Engineer: The target is a Bacillus thioesterase domain-containing protein: MDKRMKRVKETITVVANLQCDYIKQVEIGERLRVYVKPEKVGSSSLILHYLGENEQQEPCFTGSVTMVQINKETGAPVPFTEEEKRDISSSTK
The starting design is an 87-residue minibinder: SSLTVTAEGLDIVVRPVKPEEVDVPPDVRAYDVVVRPAPGSKARKLKRVPRKRRPVPIMIAANVAANGMDPDAIERLMEQIRRFLAQ

Here is the predicted structure of the unmutated complex.
């Protein structure tokens, strides 16, 4: 915990790209089930893939988000540690 | 436990789905997401989210939940999305 708190203090994750393909209209107040999986884990970047389904299990959207870990002050990319890469690729915490 | 994120007059409520409730591979996580009016918001503000962009707040909420719900990361992601949606 202490080591993770230190890295959280010094680094941030920013969204570098967001893509969304709209399949079916989503109403305000509608509950969606969103499935998320890692698509690619780079040195300091992460691409997550998304699939959203309505209550009838119909696809409503797919998408991806690219995130980059950077130093808060310099903006320079900060590589993930091996532990961080392992945590990103696992649903177990 | 669930997460509520408020942006652009909307409450975005995210509940992680327990692994035993879904049949998915181990690297897949699932979240139940609802987007609804924030308390005190009027229906007029809800129309500011264009139909084709409605999944974007849902994706962001799931993204935040998947990345460990760090409050600072949450706020930065929400700010980026606010700018994107305000176009």
How does it sit?

Analyst: Structures and binding outcomes here are all computed, not measured. The binder's third strand pairs with the target's backbone between Gly29 and Val36, with binder Asp32 forming salt bridges to target Arg31 and Arg33. Its first helix covers target Leu18, Tyr22, Tyr50 and Phe61, and its second touches target Val15. Each design is compared with the reference, the best so far.

Engineer: Is V33E predicted to be the better binder?

Analyst: No, predicted far worse. Binder Val33 pairs with target Leu32 and rests against target Val34. With glutamate, no reliable pose emerges, probably because a charge is costly in this nonpolar spot.

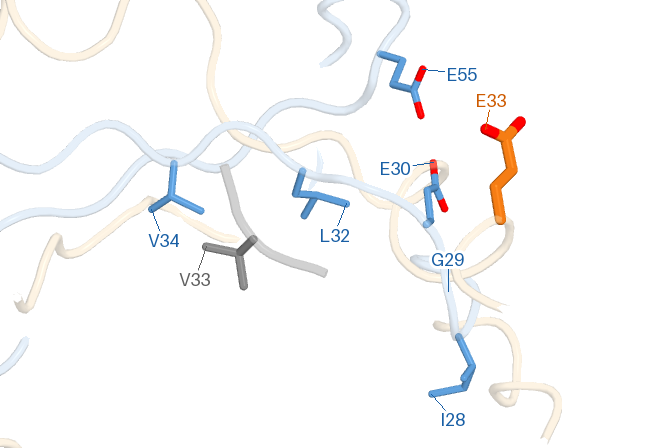
V33E overlaid on the earlier pose near target Leu32 and Val34, with the old side chain gray, the new one orange and target residues blue. In every panel, a dashed line is a polar contact in that particular model; the discussion ignores those that don't recur across predictions.

Engineer: Is P55K harmful or helpful to the modelled complex?

Analyst: Helpful, and it becomes the reference. In the first helix, Pro55 touches target Tyr22 and Phe61; lysine keeps only Tyr22. The pose shifts, and binder Arg54 gains a hydrogen bond to target Gln25. Removing proline may let the helix settle more favorably.

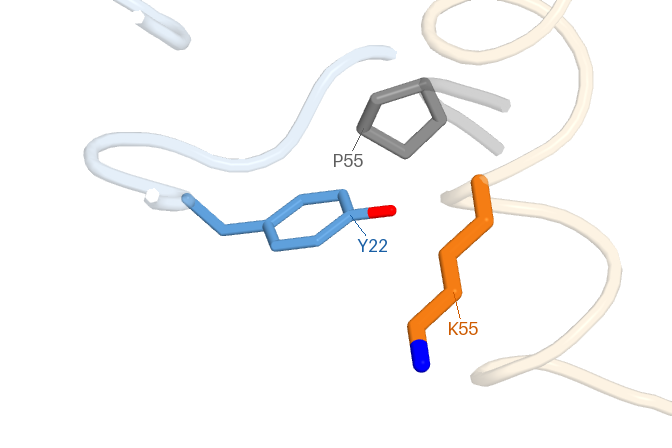
P55K beside target Tyr22, with the old binder overlaid on the new pose.

Engineer: Is this binder improved by Y31L?

Analyst: It appears not; predicted binding worsens. Binder Tyr31, on the pairing strand, lies against target Val34 and Val36. Leucine keeps the backbone bond to Val34 but loses both side-chain contacts, and the pose moves. It may fit this surface less well than the ring.

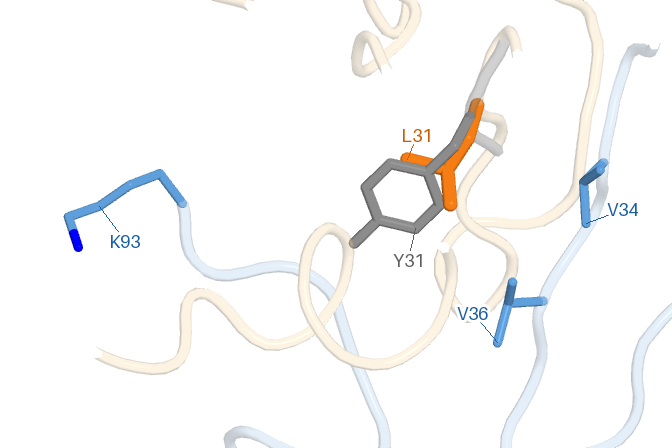
Y31L near target Val34 and Val36.

Engineer: Is P26M an improvement over the reference?

Analyst: No, it's predicted to be on par. Binder Pro26, in a loop, makes backbone hydrogen bonds with target Ser91. Methionine only grazes that residue, so those bonds seem dispensable.

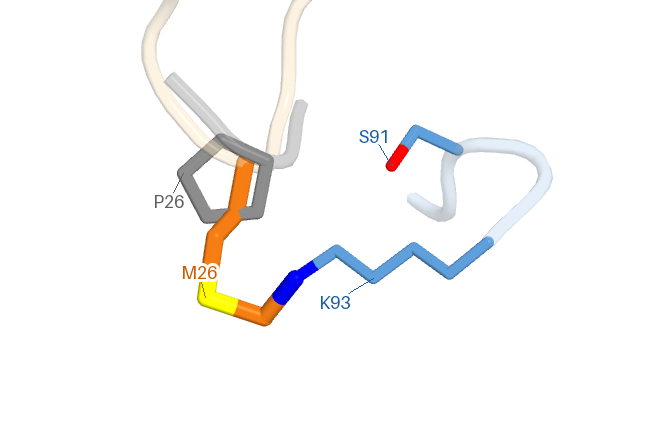
P26M near target Ser91 and Lys93.

Engineer: Does V24Y+Y31K improve binding, or is it a liability?

Analyst: It's a large predicted liability. Binder Val24 sits on target Tyr35, and binder Tyr31 on target Val34 and Val36; the variant finds no convincing pose. Extra bulk in the loop or a charge beside the valines could be responsible.

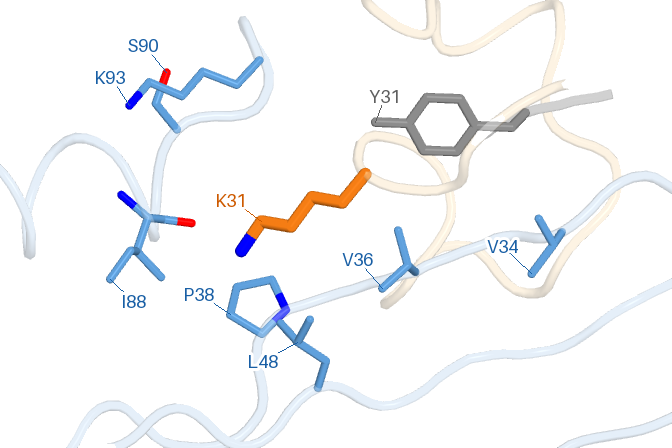
Y31K overlaid on the earlier pose near target Val34 and Val36.

Engineer: Is V28I+K55R bad news for binding?

Analyst: Neither good nor bad, as modelled. In the binder's loop, isoleucine keeps valine's contact with target Tyr35 and reaches target Lys37. Arginine meets target Tyr22 as lysine does. Both mutations preserve the chemistry.

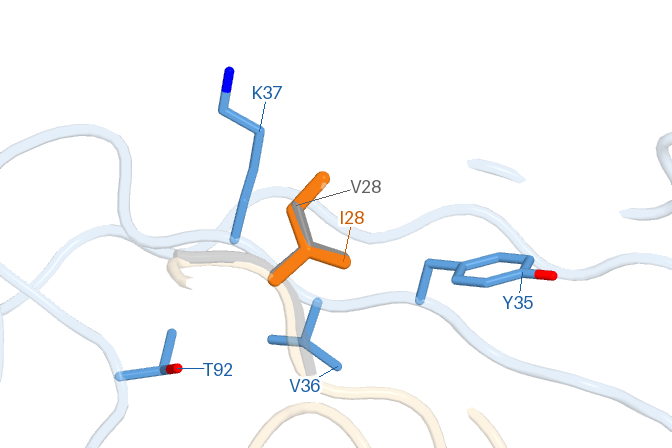
V28I near target Tyr35 and Lys37.

Engineer: Is V35R+L46I predicted to bind better?

Analyst: No, predicted worse. Binder Arg35 retains valine's strand bond to target Gly29 and adds a hydrogen bond to target Val26's backbone. Neither residue at binder position 46 holds a steady contact. The pose shifts, parting binder Pro57 from target Ile28 and binder Ile58 from target Tyr22. Lost packing may outweigh the new bond, but neither mutation is isolated.

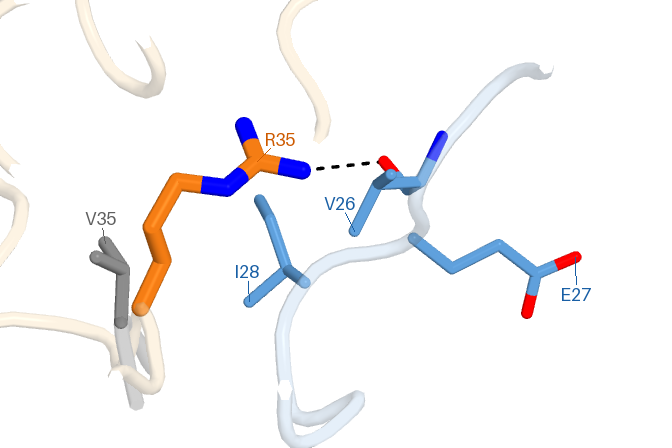
V35R near target Val26, Glu27 and Ile28.

Engineer: Is A30V+Y31T harmful or helpful?

Analyst: Harmful, by prediction. Binder Val30 adds target Arg33 to alanine's contact with target Tyr35, while binder Val17 and Val22 lose Arg33. Threonine keeps the strand bond but drops tyrosine's packing on target Val34 and Val36. Either mutation could carry the cost.

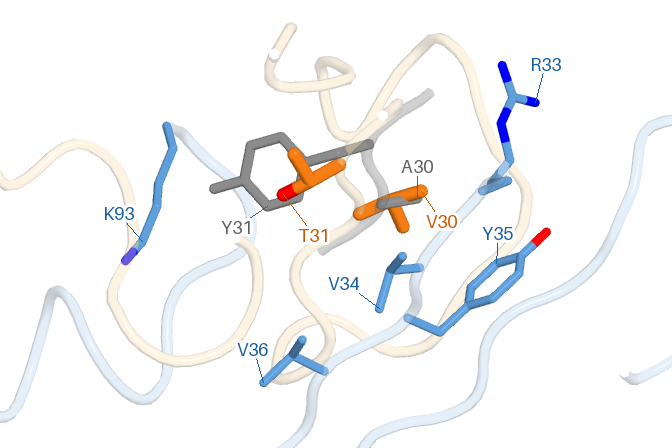
A30V+Y31T along target Arg33 to Val36.

Engineer: Is the binder improved by P26L?

Analyst: It appears not; predicted binding is unchanged. Leucine preserves proline's bonds to target Ser91, which use the binder's backbone and so need no particular side chain.

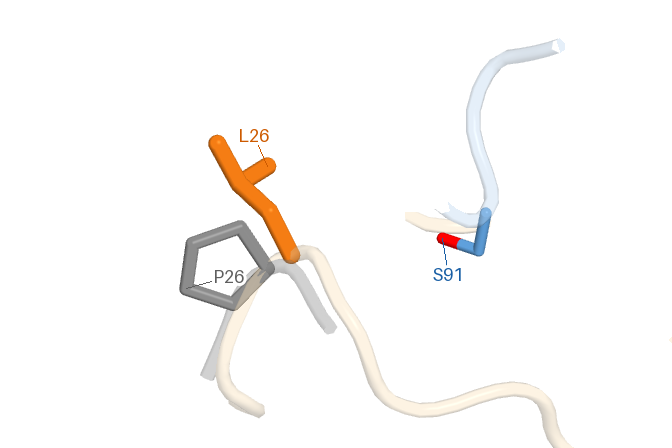
P26L beside target Ser91.

Engineer: Is D27E an improvement over the reference?

Analyst: No, it's computed to be on par. Both acids rest against target Pro38 from the binder's loop, and the extra length finds no new partner.

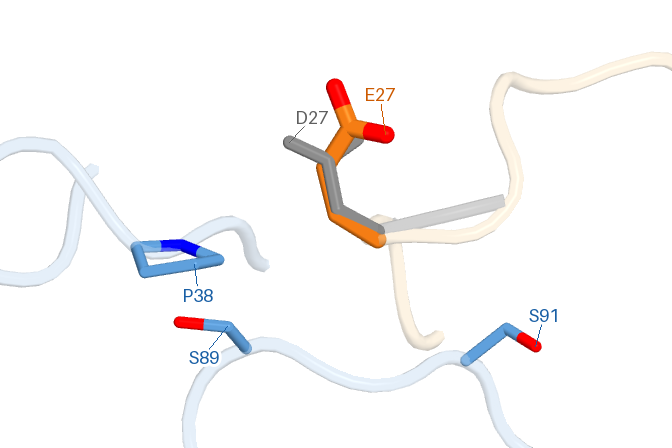
D27E near target Pro38, Ser89 and Ser91.

Engineer: Does A62P improve binding, or is it a liability?

Analyst: It's a severe liability in the prediction. Binder Ala62 nestles against target Tyr50; proline has no stable contact, and the binder takes a different pose. Lacking a backbone amide hydrogen, proline probably disrupts the first helix.

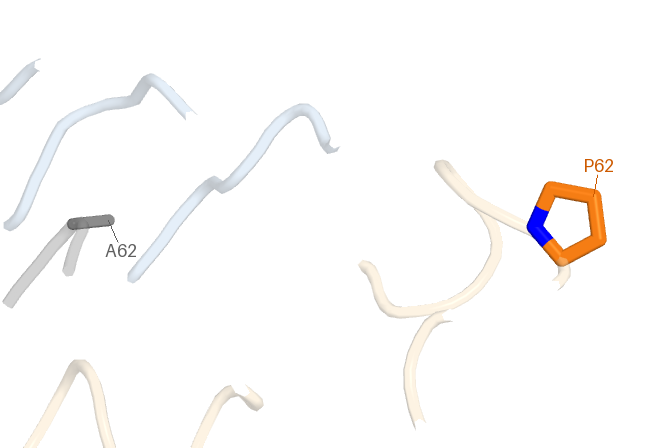
A62P with the old binder overlaid on the new pose and no target residue close enough to draw.

Engineer: Is V34K+P37T bad news?

Analyst: Neither good nor bad for predicted binding. On the binder's pairing strand, Val34 touches target Arg31, whereas lysine touches target Gly29. Threonine loosens Pro37's contact with target Ile28. These side chains seem to be peripheral.

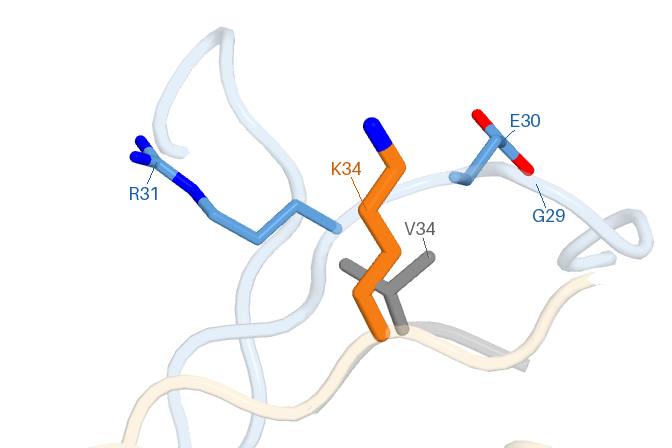
V34K near target Gly29, Glu30 and Arg31.

Engineer: Is R54K predicted to be the better binder?

Analyst: No, predicted comparable. Lysine keeps the charge on the first helix but gives up arginine's hydrogen bond to target Gln25, which suggests that bond contributes little.

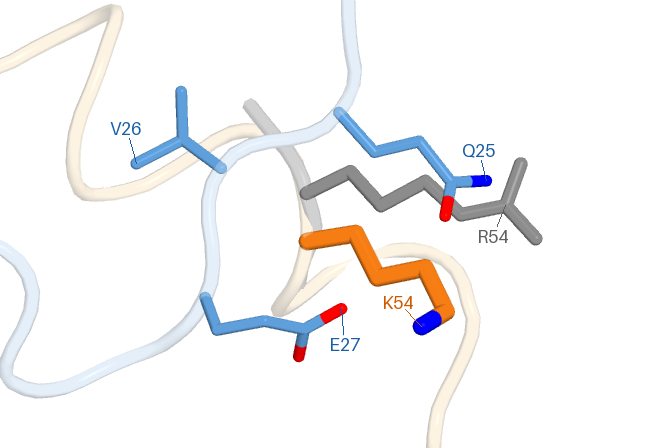
R54K near target Gln25, Val26 and Glu27.

Engineer: Is R15M harmful or helpful?

Analyst: Neither; roughly neutral as modelled. Binder Arg15, on the second strand, lies near the like-charged target Arg33. Methionine removes that possible repulsion but makes no lasting contact.

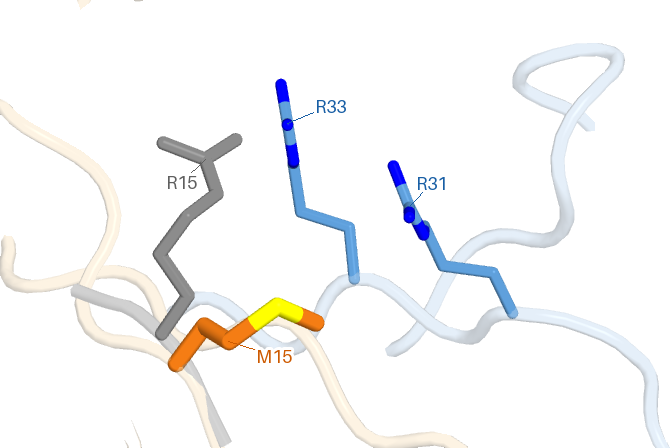
R15M near target Arg31 and Arg33.

Engineer: Is the binder improved by D27G+K55R?

Analyst: It appears not; the prediction hardly moves. Glycine only brushes target Pro38, where aspartate packs, and arginine again takes over lysine's contact with target Tyr22. The loop side chain seems expendable.

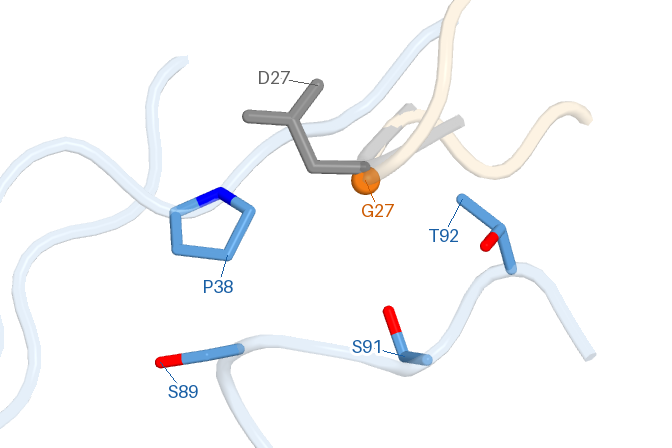
D27G near target Pro38 and Ser91.

Engineer: Is P57I+R76F an improvement over the reference?

Analyst: Yes, a predicted improvement, and the new reference. In the first helix, Pro57 touches target Val26 and Ile28, while isoleucine meets target Phe61. In the second, Arg76 has no steady partner, while phenylalanine lies against target Ile12, Val14 and Ile70. The pose shifts, and binder Lys47 gains a backbone bond with target Ile28. Nonpolar burial and a more regular helix are both plausible reasons, so the credit belongs to the pair.

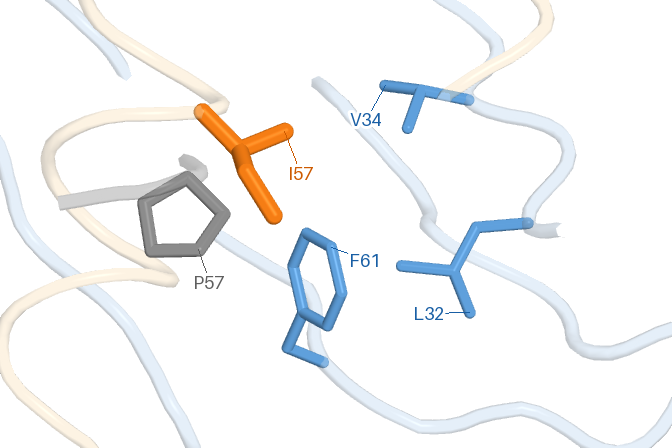
P57I near target Leu32, Val34 and Phe61, with the old binder overlaid on the new pose.

Engineer: Does Y31S improve binding, or is it a liability?

Analyst: Neither; it's predicted neutral. Serine keeps the backbone bond to target Val34 and loses tyrosine's contact with target Val36. The contacts don't settle why this is tolerated when leucine is not. The reference differs, though, and its new helix contacts may make the ring less important.

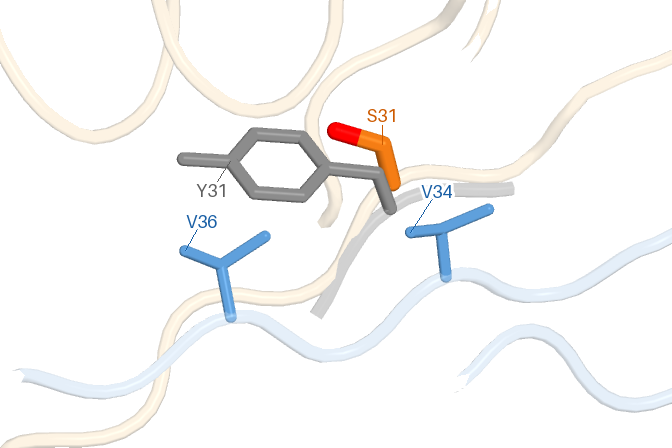
Y31S near target Val34 and Val36.

Engineer: Is Q80S bad news for binding?

Analyst: Neither good nor bad, by prediction. From the second helix, Gln80 hydrogen-bonds to target Val15's backbone. The shorter serine loses that bond at no evident cost.

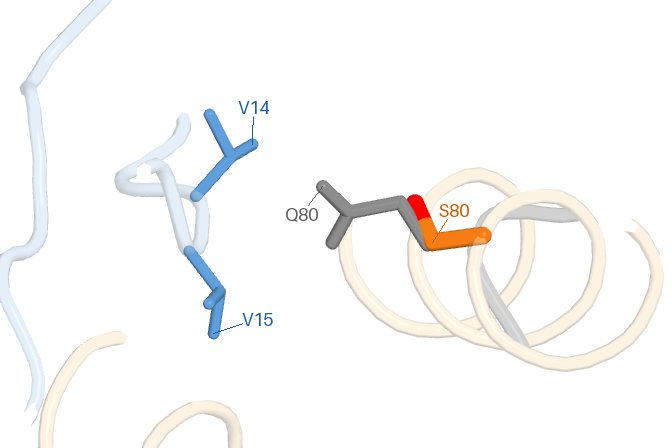
Q80S near target Val14 and Val15.

Engineer: Is R15A predicted to bind better?

Analyst: No, predicted comparable. Neither arginine nor alanine at this binder position engages the target steadily in the current pose.

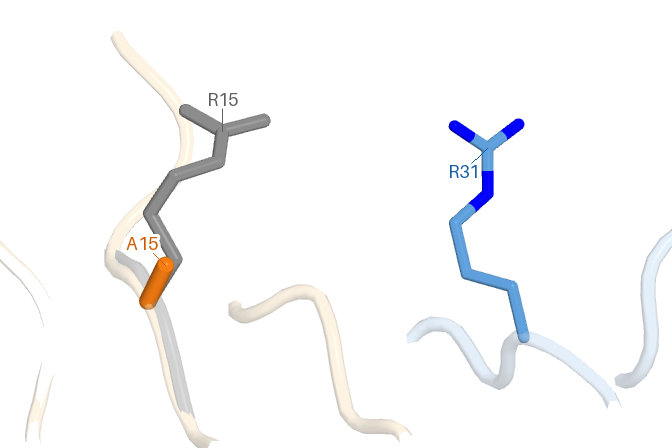
R15A near target Arg31.

Engineer: Which design is best overall?

Analyst: The one carrying P55K+P57I+R76F, predicted to bind far better than the start, with a confidently modelled interface: SSLTVTAEGLDIVVRPVKPEEVDVPPDVRAYDVVVRPAPGSKARKLKRVPRKRRKVIIMIAANVAANGMDPDAIEFLMEQIRRFLAQ

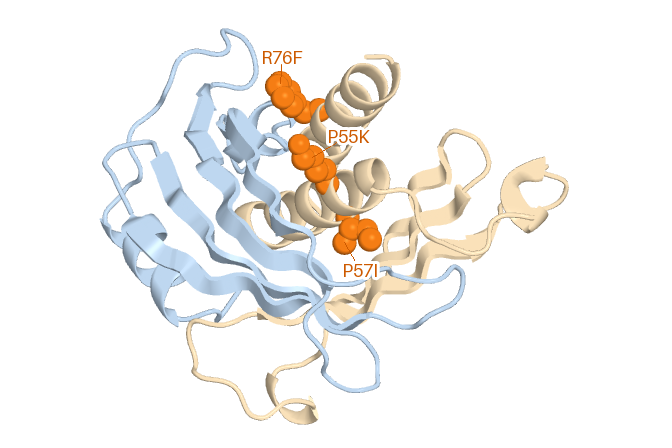
The final complex, with the target pale blue, the binder pale orange and the side chains that differ from the start as orange spheres.

Engineer: What does this target want from a binder?

Analyst: The predictions favor a strand that pairs with target Gly29 through Val36, with nonpolar valine at binder position 33. Tyrosine is a safe choice at binder position 31, though serine passes in the final pose.

They also favor a first helix without proline at 55, 57 or 62. Binder Lys55 lies on target Leu18 and Cys20, Ile57 and Ile58 on target Phe61, and the small Ala62 on target Val65 and Met67. Together with Ile57, they favor an aromatic Phe76 on the second helix, covering target Ile12, Val14 and Ile70.

Binder positions 15, 26, 27 and 80 look permissive, and extra polar bonds are no guarantee of a gain. The clearest things to avoid are glutamate at 33, proline at 62 and the V24Y+Y31K combination.